Engineer: The target is a HicB family protein from the Parcubacteria group.

Target sequence: MKYKNTLNKGSVRYIIFEEDNVWYGVALEFNIVESGDNPIEVLSLLFESIEGYIETARKIKSRPMPLNQKPDKEYEDMWQRMYFV

Starting binder: LKFLIADLSYREVKIKKDDDDDDDDDKKKKKKLLKLFPNFVYSESDISKEAKKEAEKKIKEKNKQIEKAESEDEYVNILEQILIIFIQLLLNN

Predicted structure:
């Protein structure tokens, strides 16, 4: 099976949304979830988390799967609904 | 209800340096920097289609600057400017 994301290049989808007065940021292929009081904080945290996740994977020479996870169903459904609006 | 969906690509980019060193074996090699290239897809907000189109154009221009960035500090500064554009796309600021 061929993986789209490698240690040296790839792509990641992400969502920023508010629910119950909490802001969330989700990186789908990494299943990273960040939360905070405002979208500025959450987006910054999410980008830092994405970079850190990739850098850690590169440092340990990770296998491809951690960079190519199946997104949790809740977030994949959310992306699909929001994309086709 | 406000939300934004997007994607980004990531890749290593060589940081160009002026090679002032001659053929010395101790010369420093070009550094590789992992860079993010954010892209906008959609936001549910009161922002007009024209404003979203302009923001997408600015993001593309900033990504060209990211590609050419010669240092980590330069890259981070440009990335922060893109984050501000995303916040405007989400909050209509």
């Amino acid at each position: 099976m061929k993986y789209k994301n490698t240690l040296n290049k790839g792509s990641v989808r992400y969502i920023i949304f508010e629910e119950d007065n909490v802001w969330y940021g989700v990186a789908l292929e990494f299943n990273i979830v960040e939360s905070g009081d405002n979208p500025i904080e959450v987006l910054s945290l999410l980008f830092e988390s994405i970079e850190g996740y990739i850098e850690t994977a590169r440092k340990i020479k990770s296998r491809p799967m951690p960079l190519n996870q199946k997104p949790d169903k809740e977030y994949e459904d959310m992306w699909q609904r929001m994309y086709f609006v | 209800l406000k939300f934004l969906i997007a994607d980004l690509s990531y890749r290593e980019v060589k940081i160009k340096k002026d090679d002032d060193d001659d053929d010395d074996d101790d010369k420093k090699k070009k550094k590789k920097l992992l860079k993010l290239f954010p892209n906008f897809v959609y936001s549910e907000s009161d922002i007009s289609k024209e404003a979203k189109k302009e923001a997408e154009k600015k993001i593309k221009e900033k990504n060209k600057q990211i590609e050419k960035a010669e240092s980590e500090d330069e890259y981070v500064n440009i990335l922060e400017q893109i984050l501000i554009i995303f916040i405007q796309l989400l909050l209509n600021n």

Every structure and change in binding here is predicted, not measured.

Is the variant with binder swaps D7L, L8H and L36Y a downgrade from the start? D7 touches target R13, L8 lies against target V12, Y14, F47 and I50, and L36 against F47, I50 and E51.

Analyst: No, it is predicted to be a lateral move, so the start stays. L7 still meets target R13, while H8 and Y36 both hydrogen-bond to target E51. H8 still reaches target F47 and I50, so its ring may stand in for leucine.

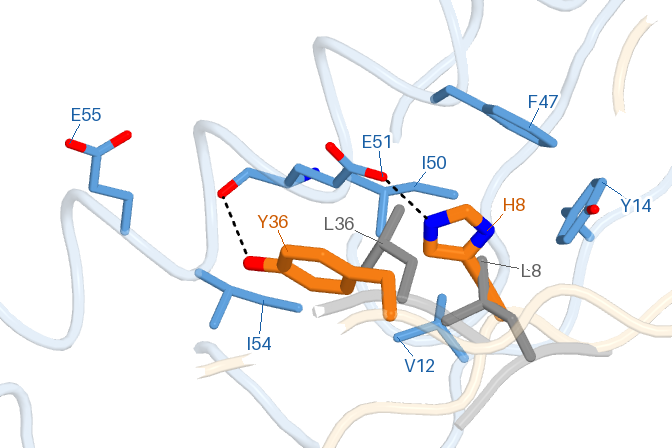
L8H and L36Y near target Y14, F47, I50 and E51, with old side chains gray, new ones orange and target residues blue. Throughout, dashed lines are the polar contacts of just the one model drawn; the discussion ignores those that don't recur across predictions.

Engineer: What is expected of Y10F, R11E and K62V? Binder Y10 hydrogen-bonds to the backbone of target T6, R11 rests on target K9, and K62 has no steady contact.

Analyst: Binding is likely impaired. F10 keeps much of the ring packing but has no hydroxyl to bond with target T6, a plausible cost. E11 only grazes the target, and V62 stays clear.

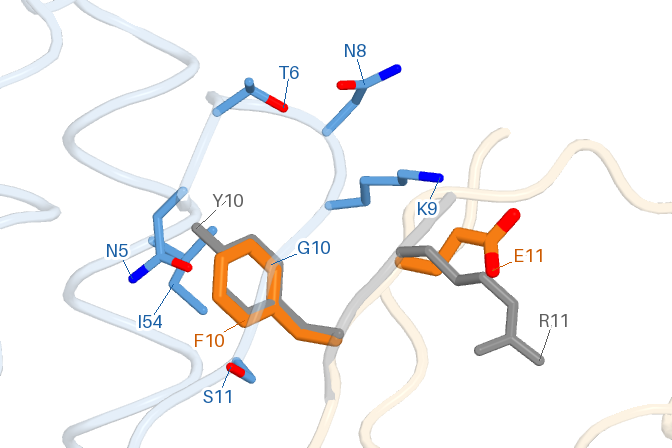
Y10F and R11E near target T6, K9 and I54.

Engineer: Does a variant with L4G, A6E and R11N bind more tightly or more loosely? Binder L4 and A6 pair through their backbones with target I16 and Y14, and R11 meets target K9.

Analyst: Far more loosely, by prediction, and it cannot be placed reliably on the target. Glycine may loosen the binder's first strand, and glutamate may not fit where alanine sat, but neither is isolated.

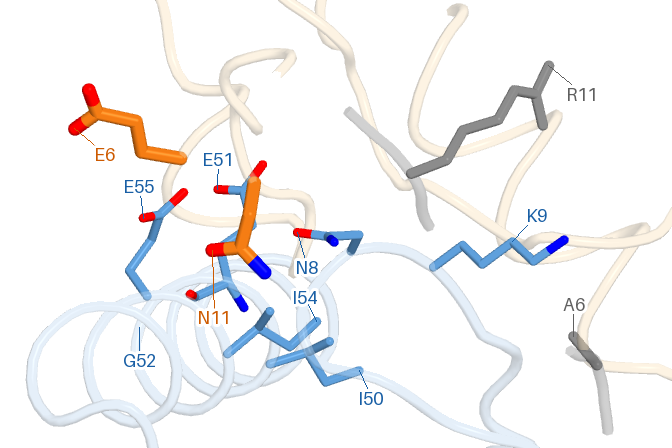
A6E and R11N, with the variant laid onto the earlier design's pose, shown with target N8, K9, E51 and I54.

Engineer: Are F86M and I87A enhancing, neutral or detrimental? In the binder's second helix, F86 touches target L43, and I87 touches target P39 and I40.

Analyst: Enhancing, in the predictions, and this becomes the best design so far. M86 keeps target L43 and also reaches Y14, while A87 retains both neighbors. A flexible chain beside a smaller one may let the helix settle better, though the swaps share the credit.

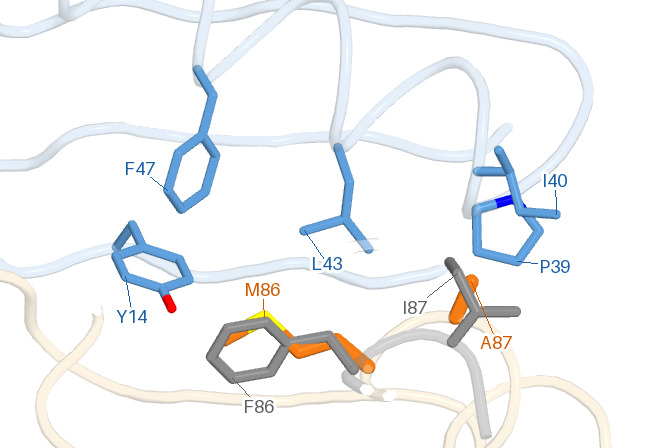
F86M and I87A among target Y14, P39, I40 and L43.

Engineer: With K27E and L36M, does it still hold on as well? Binder K27 is in a loop without steady contact, and second-strand L36 covers target F47, I50 and E51.

Analyst: Just as well, as modelled, so neither is kept. E27 stays off the target, and M36 covers the same residues as leucine, as suits a similarly sized hydrophobic chain.

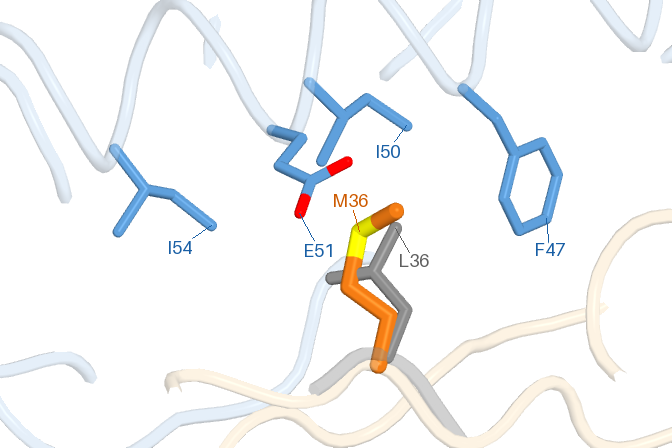
L36M beside target F47, I50 and E51.

Engineer: Do K2M, L8N and L91I affect binding? Binder K2 pairs with the backbone of target E18, L8 sits against target V12, Y14 and F47, and L91 touches target P39.

Analyst: They seem to: predicted binding weakens sharply. M2 and I91 preserve their contacts. N8 keeps its backbone pairing and target Y14 but loses F47. Asparagine is probably too short and polar for this hydrophobic patch, which the larger histidine could still span.

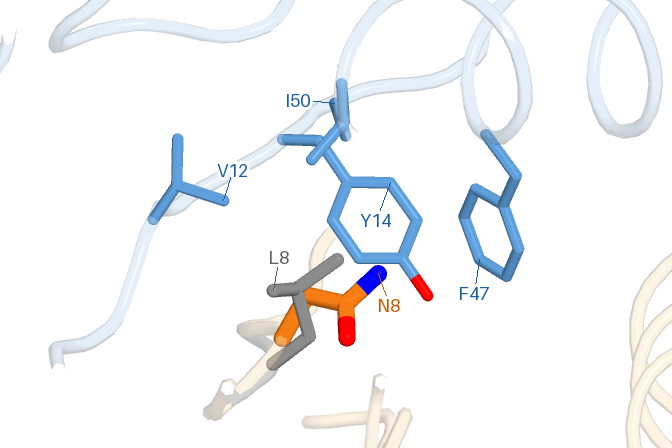
L8N near target V12, Y14, F47 and I50.

Engineer: Would I5L with L34T be a downgrade? Binder I5 nestles among target I15, W79, M82 and Y83, and L34 lies on target I54 and E55.

Analyst: No, the prediction is essentially level, and the best design so far stands. L5 loses target I15 but keeps the rest. T34 holds target I54 and hydrogen-bonds to R58, perhaps offsetting its smaller surface.

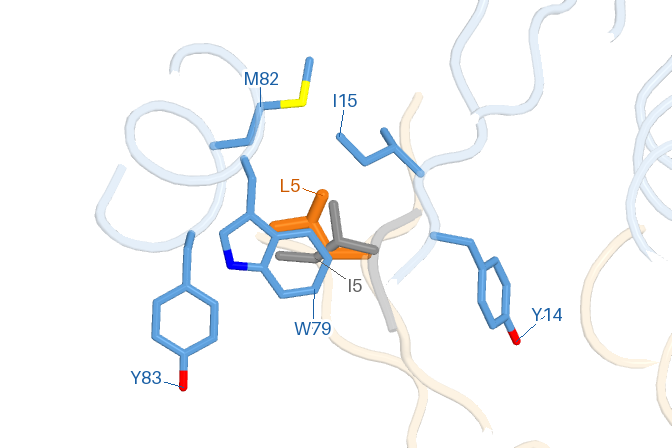
I5L among target I15, W79, M82 and Y83.

Engineer: Give the expected outcome of L34F and L83A. Binder L34 meets target I54 and E55, and L83, in the second helix, meets target L43 and F47.

Analyst: Likely comparable, so nothing carries forward. F34 lies against target I54 and R58, while A83 makes only glancing contact. Binder E80 gains a hydrogen bond to target S44, so gains may balance the lost packing.

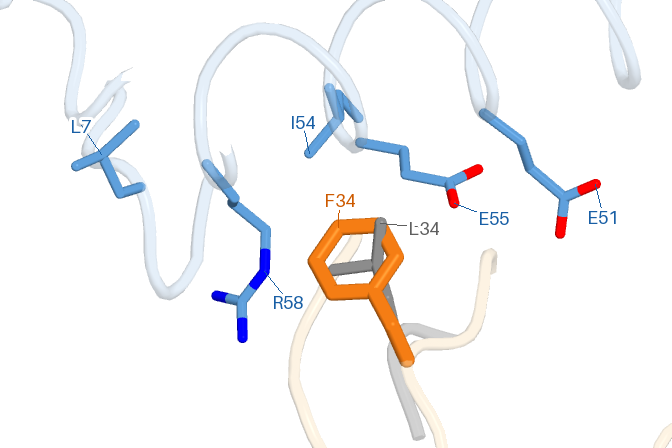
L34F near target I54, E55 and R58.

Engineer: Tighter or looser with I5V and E12D? Binder I5 contacts target I15, W79, M82 and Y83. E12 pairs with the backbone of target N8 and forms a salt bridge with R58.

Analyst: Neither; it is computed to bind about as well and is not kept. V5 retains target W79 and M82, which may be enough. D12 loses the backbone pairing, but its negative charge preserves the salt bridge.

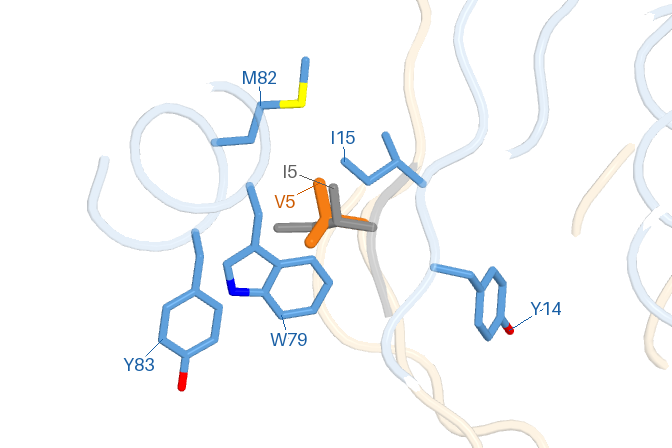
I5V near target I15, W79, M82 and Y83.

Engineer: How would you classify K2P, P38V and L83F? Binder K2 pairs with target E18, P38 rests on target F47, and L83 on target L43 and F47.

Analyst: Detrimental to predicted affinity. P2 loses the pairing, and proline has no backbone NH to donate. V38 still meets target F47, and F83 adds S44. A frayed strand end or a crowded helix could each be responsible.

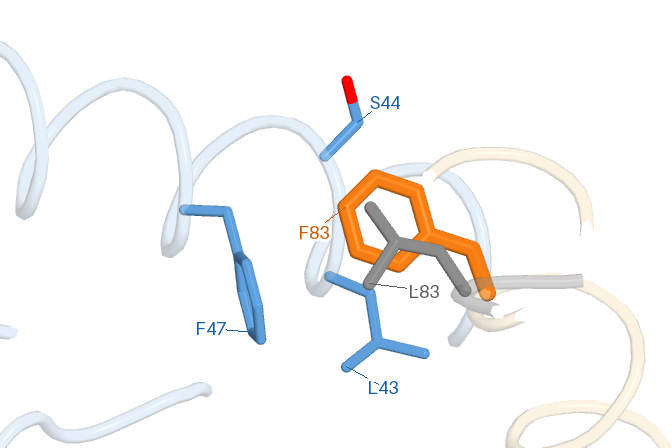
L83F against target L43, S44 and F47.

Engineer: Does it hold on as well with D7E, L36M and Y42H? Binder D7 touches target R13, L36 covers target F47, I50 and E51, and third-strand Y42 touches target Y83.

Analyst: Yes, and the prediction is better still, making this the best design so far. E7 and H42 only brush the target, and M36 keeps target F47 and E51. Elsewhere, binder N39 gains a backbone hydrogen bond to target Y14, and binder V41 meets target Y83. The swapped residues' own contacts don't explain the gain, and L36M was neutral alongside K27E.

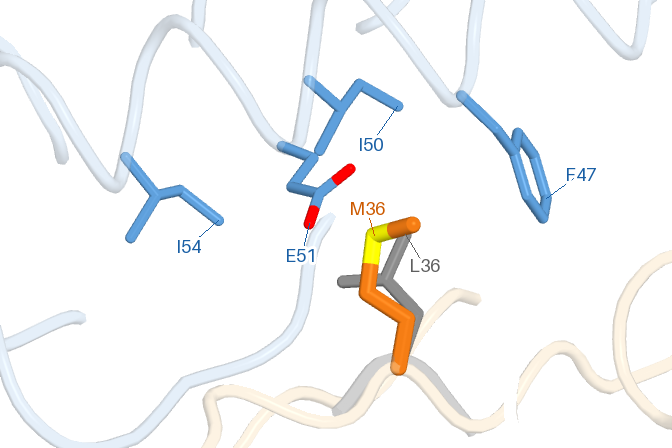
L36M near target F47, I50, E51 and I54.

Engineer: Do S9T and R11E make a difference? Binder S9 skims target G10 and S11, and R11 leans on target K9.

Analyst: They don't appear to in the predictions, and neither is kept. Both new side chains sit at the fringe of the interface. Tolerance of R11E here points toward Y10F as the cause of their earlier shared loss.

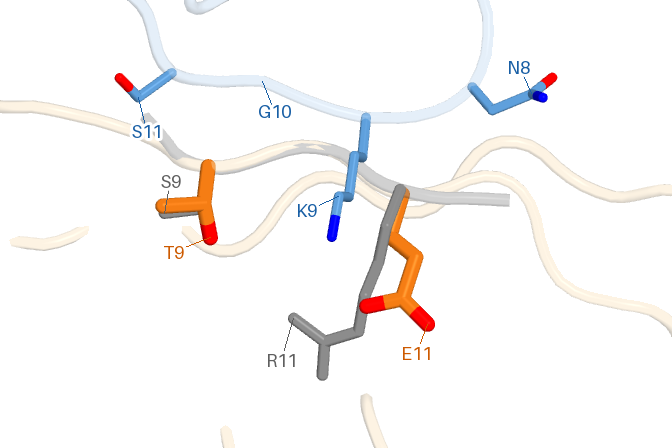
S9T and R11E beside target N8, K9, G10 and S11.

Engineer: Should L8V with E12A count as a downgrade? Binder L8 now touches target Y14, F47 and I50, and E12 has its salt bridge with target R58.

Analyst: Yes, a large predicted downgrade. Both backbone pairings survive, but V8 falls short of target F47 and I50, and A12 cannot form the salt bridge. Either loss could matter. Valine's result echoes asparagine's, suggesting that binder position 8 needs reach as well as hydrophobic character.

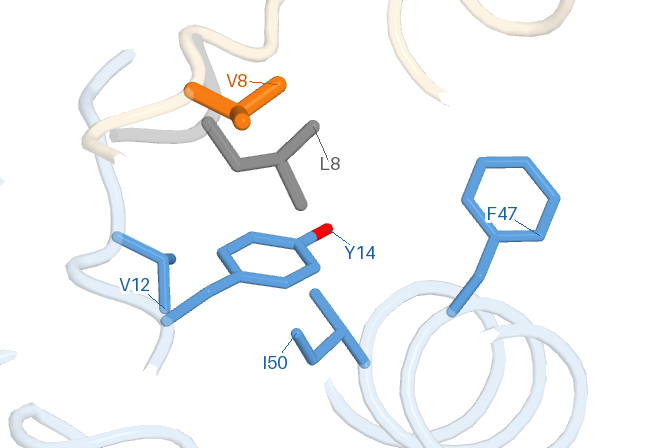
L8V near target V12, Y14, F47 and I50.

Engineer: What is the outlook for A6S and P38A? Binder A6 pairs with target Y14 and sits against it, and P38 rests on target F47.

Analyst: Binding is likely severely impaired, and no dependable bound arrangement emerges, so new contacts cannot be read. Serine may put a hydroxyl in a snug nonpolar spot, and losing proline may relax the binder's second strand.

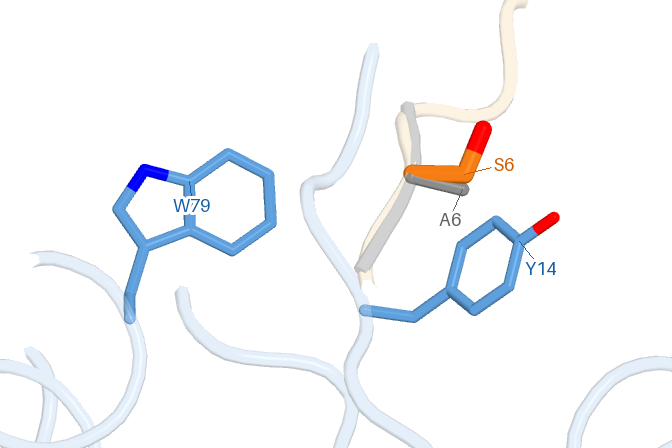
A6S near target Y14 and W79.

Engineer: Do F3K and S9L make it bind more tightly or more loosely? Binder F3 lies on target F17 and M82, and S9 skims target G10 and S11.

Analyst: More loosely, as modelled. L9 gains contact with target S11. K3 keeps target F17 and M82 and adds M78, but brings a positive charge close to target R81. That repulsion and the lost aromatic ring are the likelier causes.

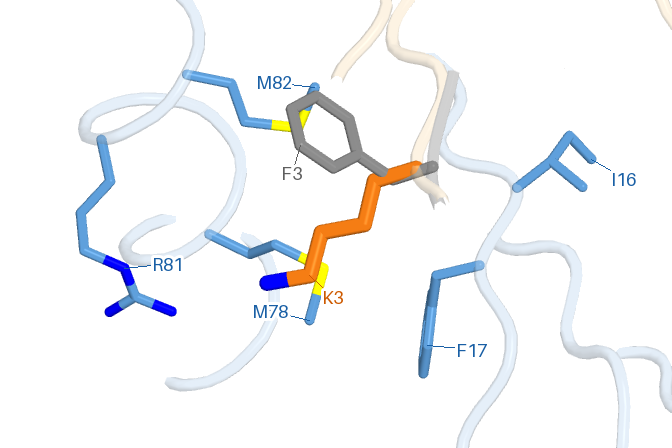
F3K near target F17, M78, R81 and M82.

Engineer: Where do Y10F and P38A fall: enhancing, neutral or detrimental? Binder Y10 bonds to the backbone of target T6, and P38 touches target F47.

Analyst: The predicted effect is detrimental. F10 again lacks the bond to target T6, while A38 still touches F47. P38A leaves the modelled complex intact here, which suggests A6S contributed to the larger loss when they were paired.

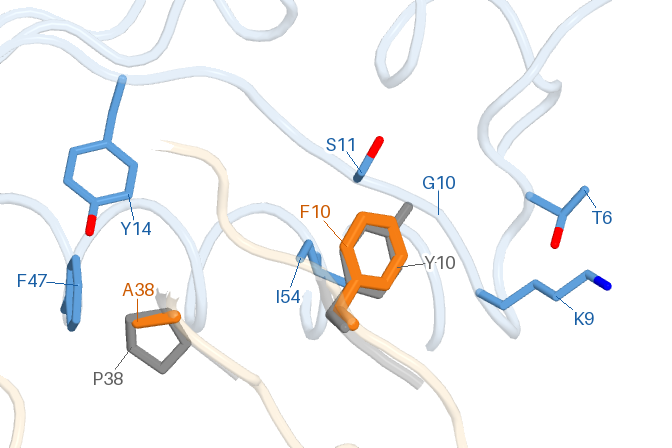
Y10F and P38A with target T6, K9, F47 and I54.

Engineer: Which design is best overall?

Analyst: The one carrying D7E, L36M, Y42H, F86M and I87A. It is predicted to bind better than the start, with a confidently modelled interface.

Final binder: LKFLIAELSYREVKIKKDDDDDDDDDKKKKKKLLKMFPNFVHSESDISKEAKKEAEKKIKEKNKQIEKAESEDEYVNILEQILIIMAQLLLNN

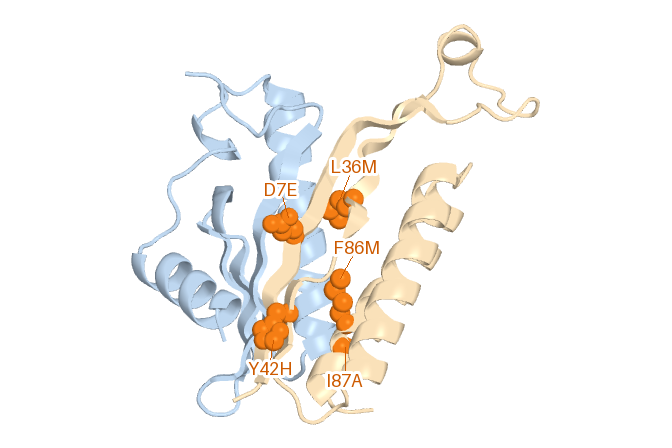
The whole final complex, with the target pale blue, the binder pale orange and side chains that differ from the start as orange spheres.

Engineer: What does this target want from a binder?

Analyst: The predictions favor a strand that pairs with the target's backbone from N8 to E18, backed by hydrophobic packing. Since swaps came in groups, each preference is an inference.

On the binder's strand, they favor phenylalanine at 3 against target F17 and M82, an aliphatic chain at 5 by W79, and alanine at 6 against Y14. Binder position 8 needs enough reach for target F47 and I50, as leucine has. Tyrosine at 10 supplies a hydroxyl for target T6, and an acid at 12 meets target R58.

Beyond that strand, they favor leucine or methionine at binder position 36 and proline at 38 over target F47, and methionine at 86 with alanine at 87 by target L43, P39 and I40. Binder position 34 accepts varied side chains.

The predictions argue against glycine or proline early in the pairing strand, polar replacements at 6, short side chains at 8, removing the hydroxyl at 10, and positive charge near target R81.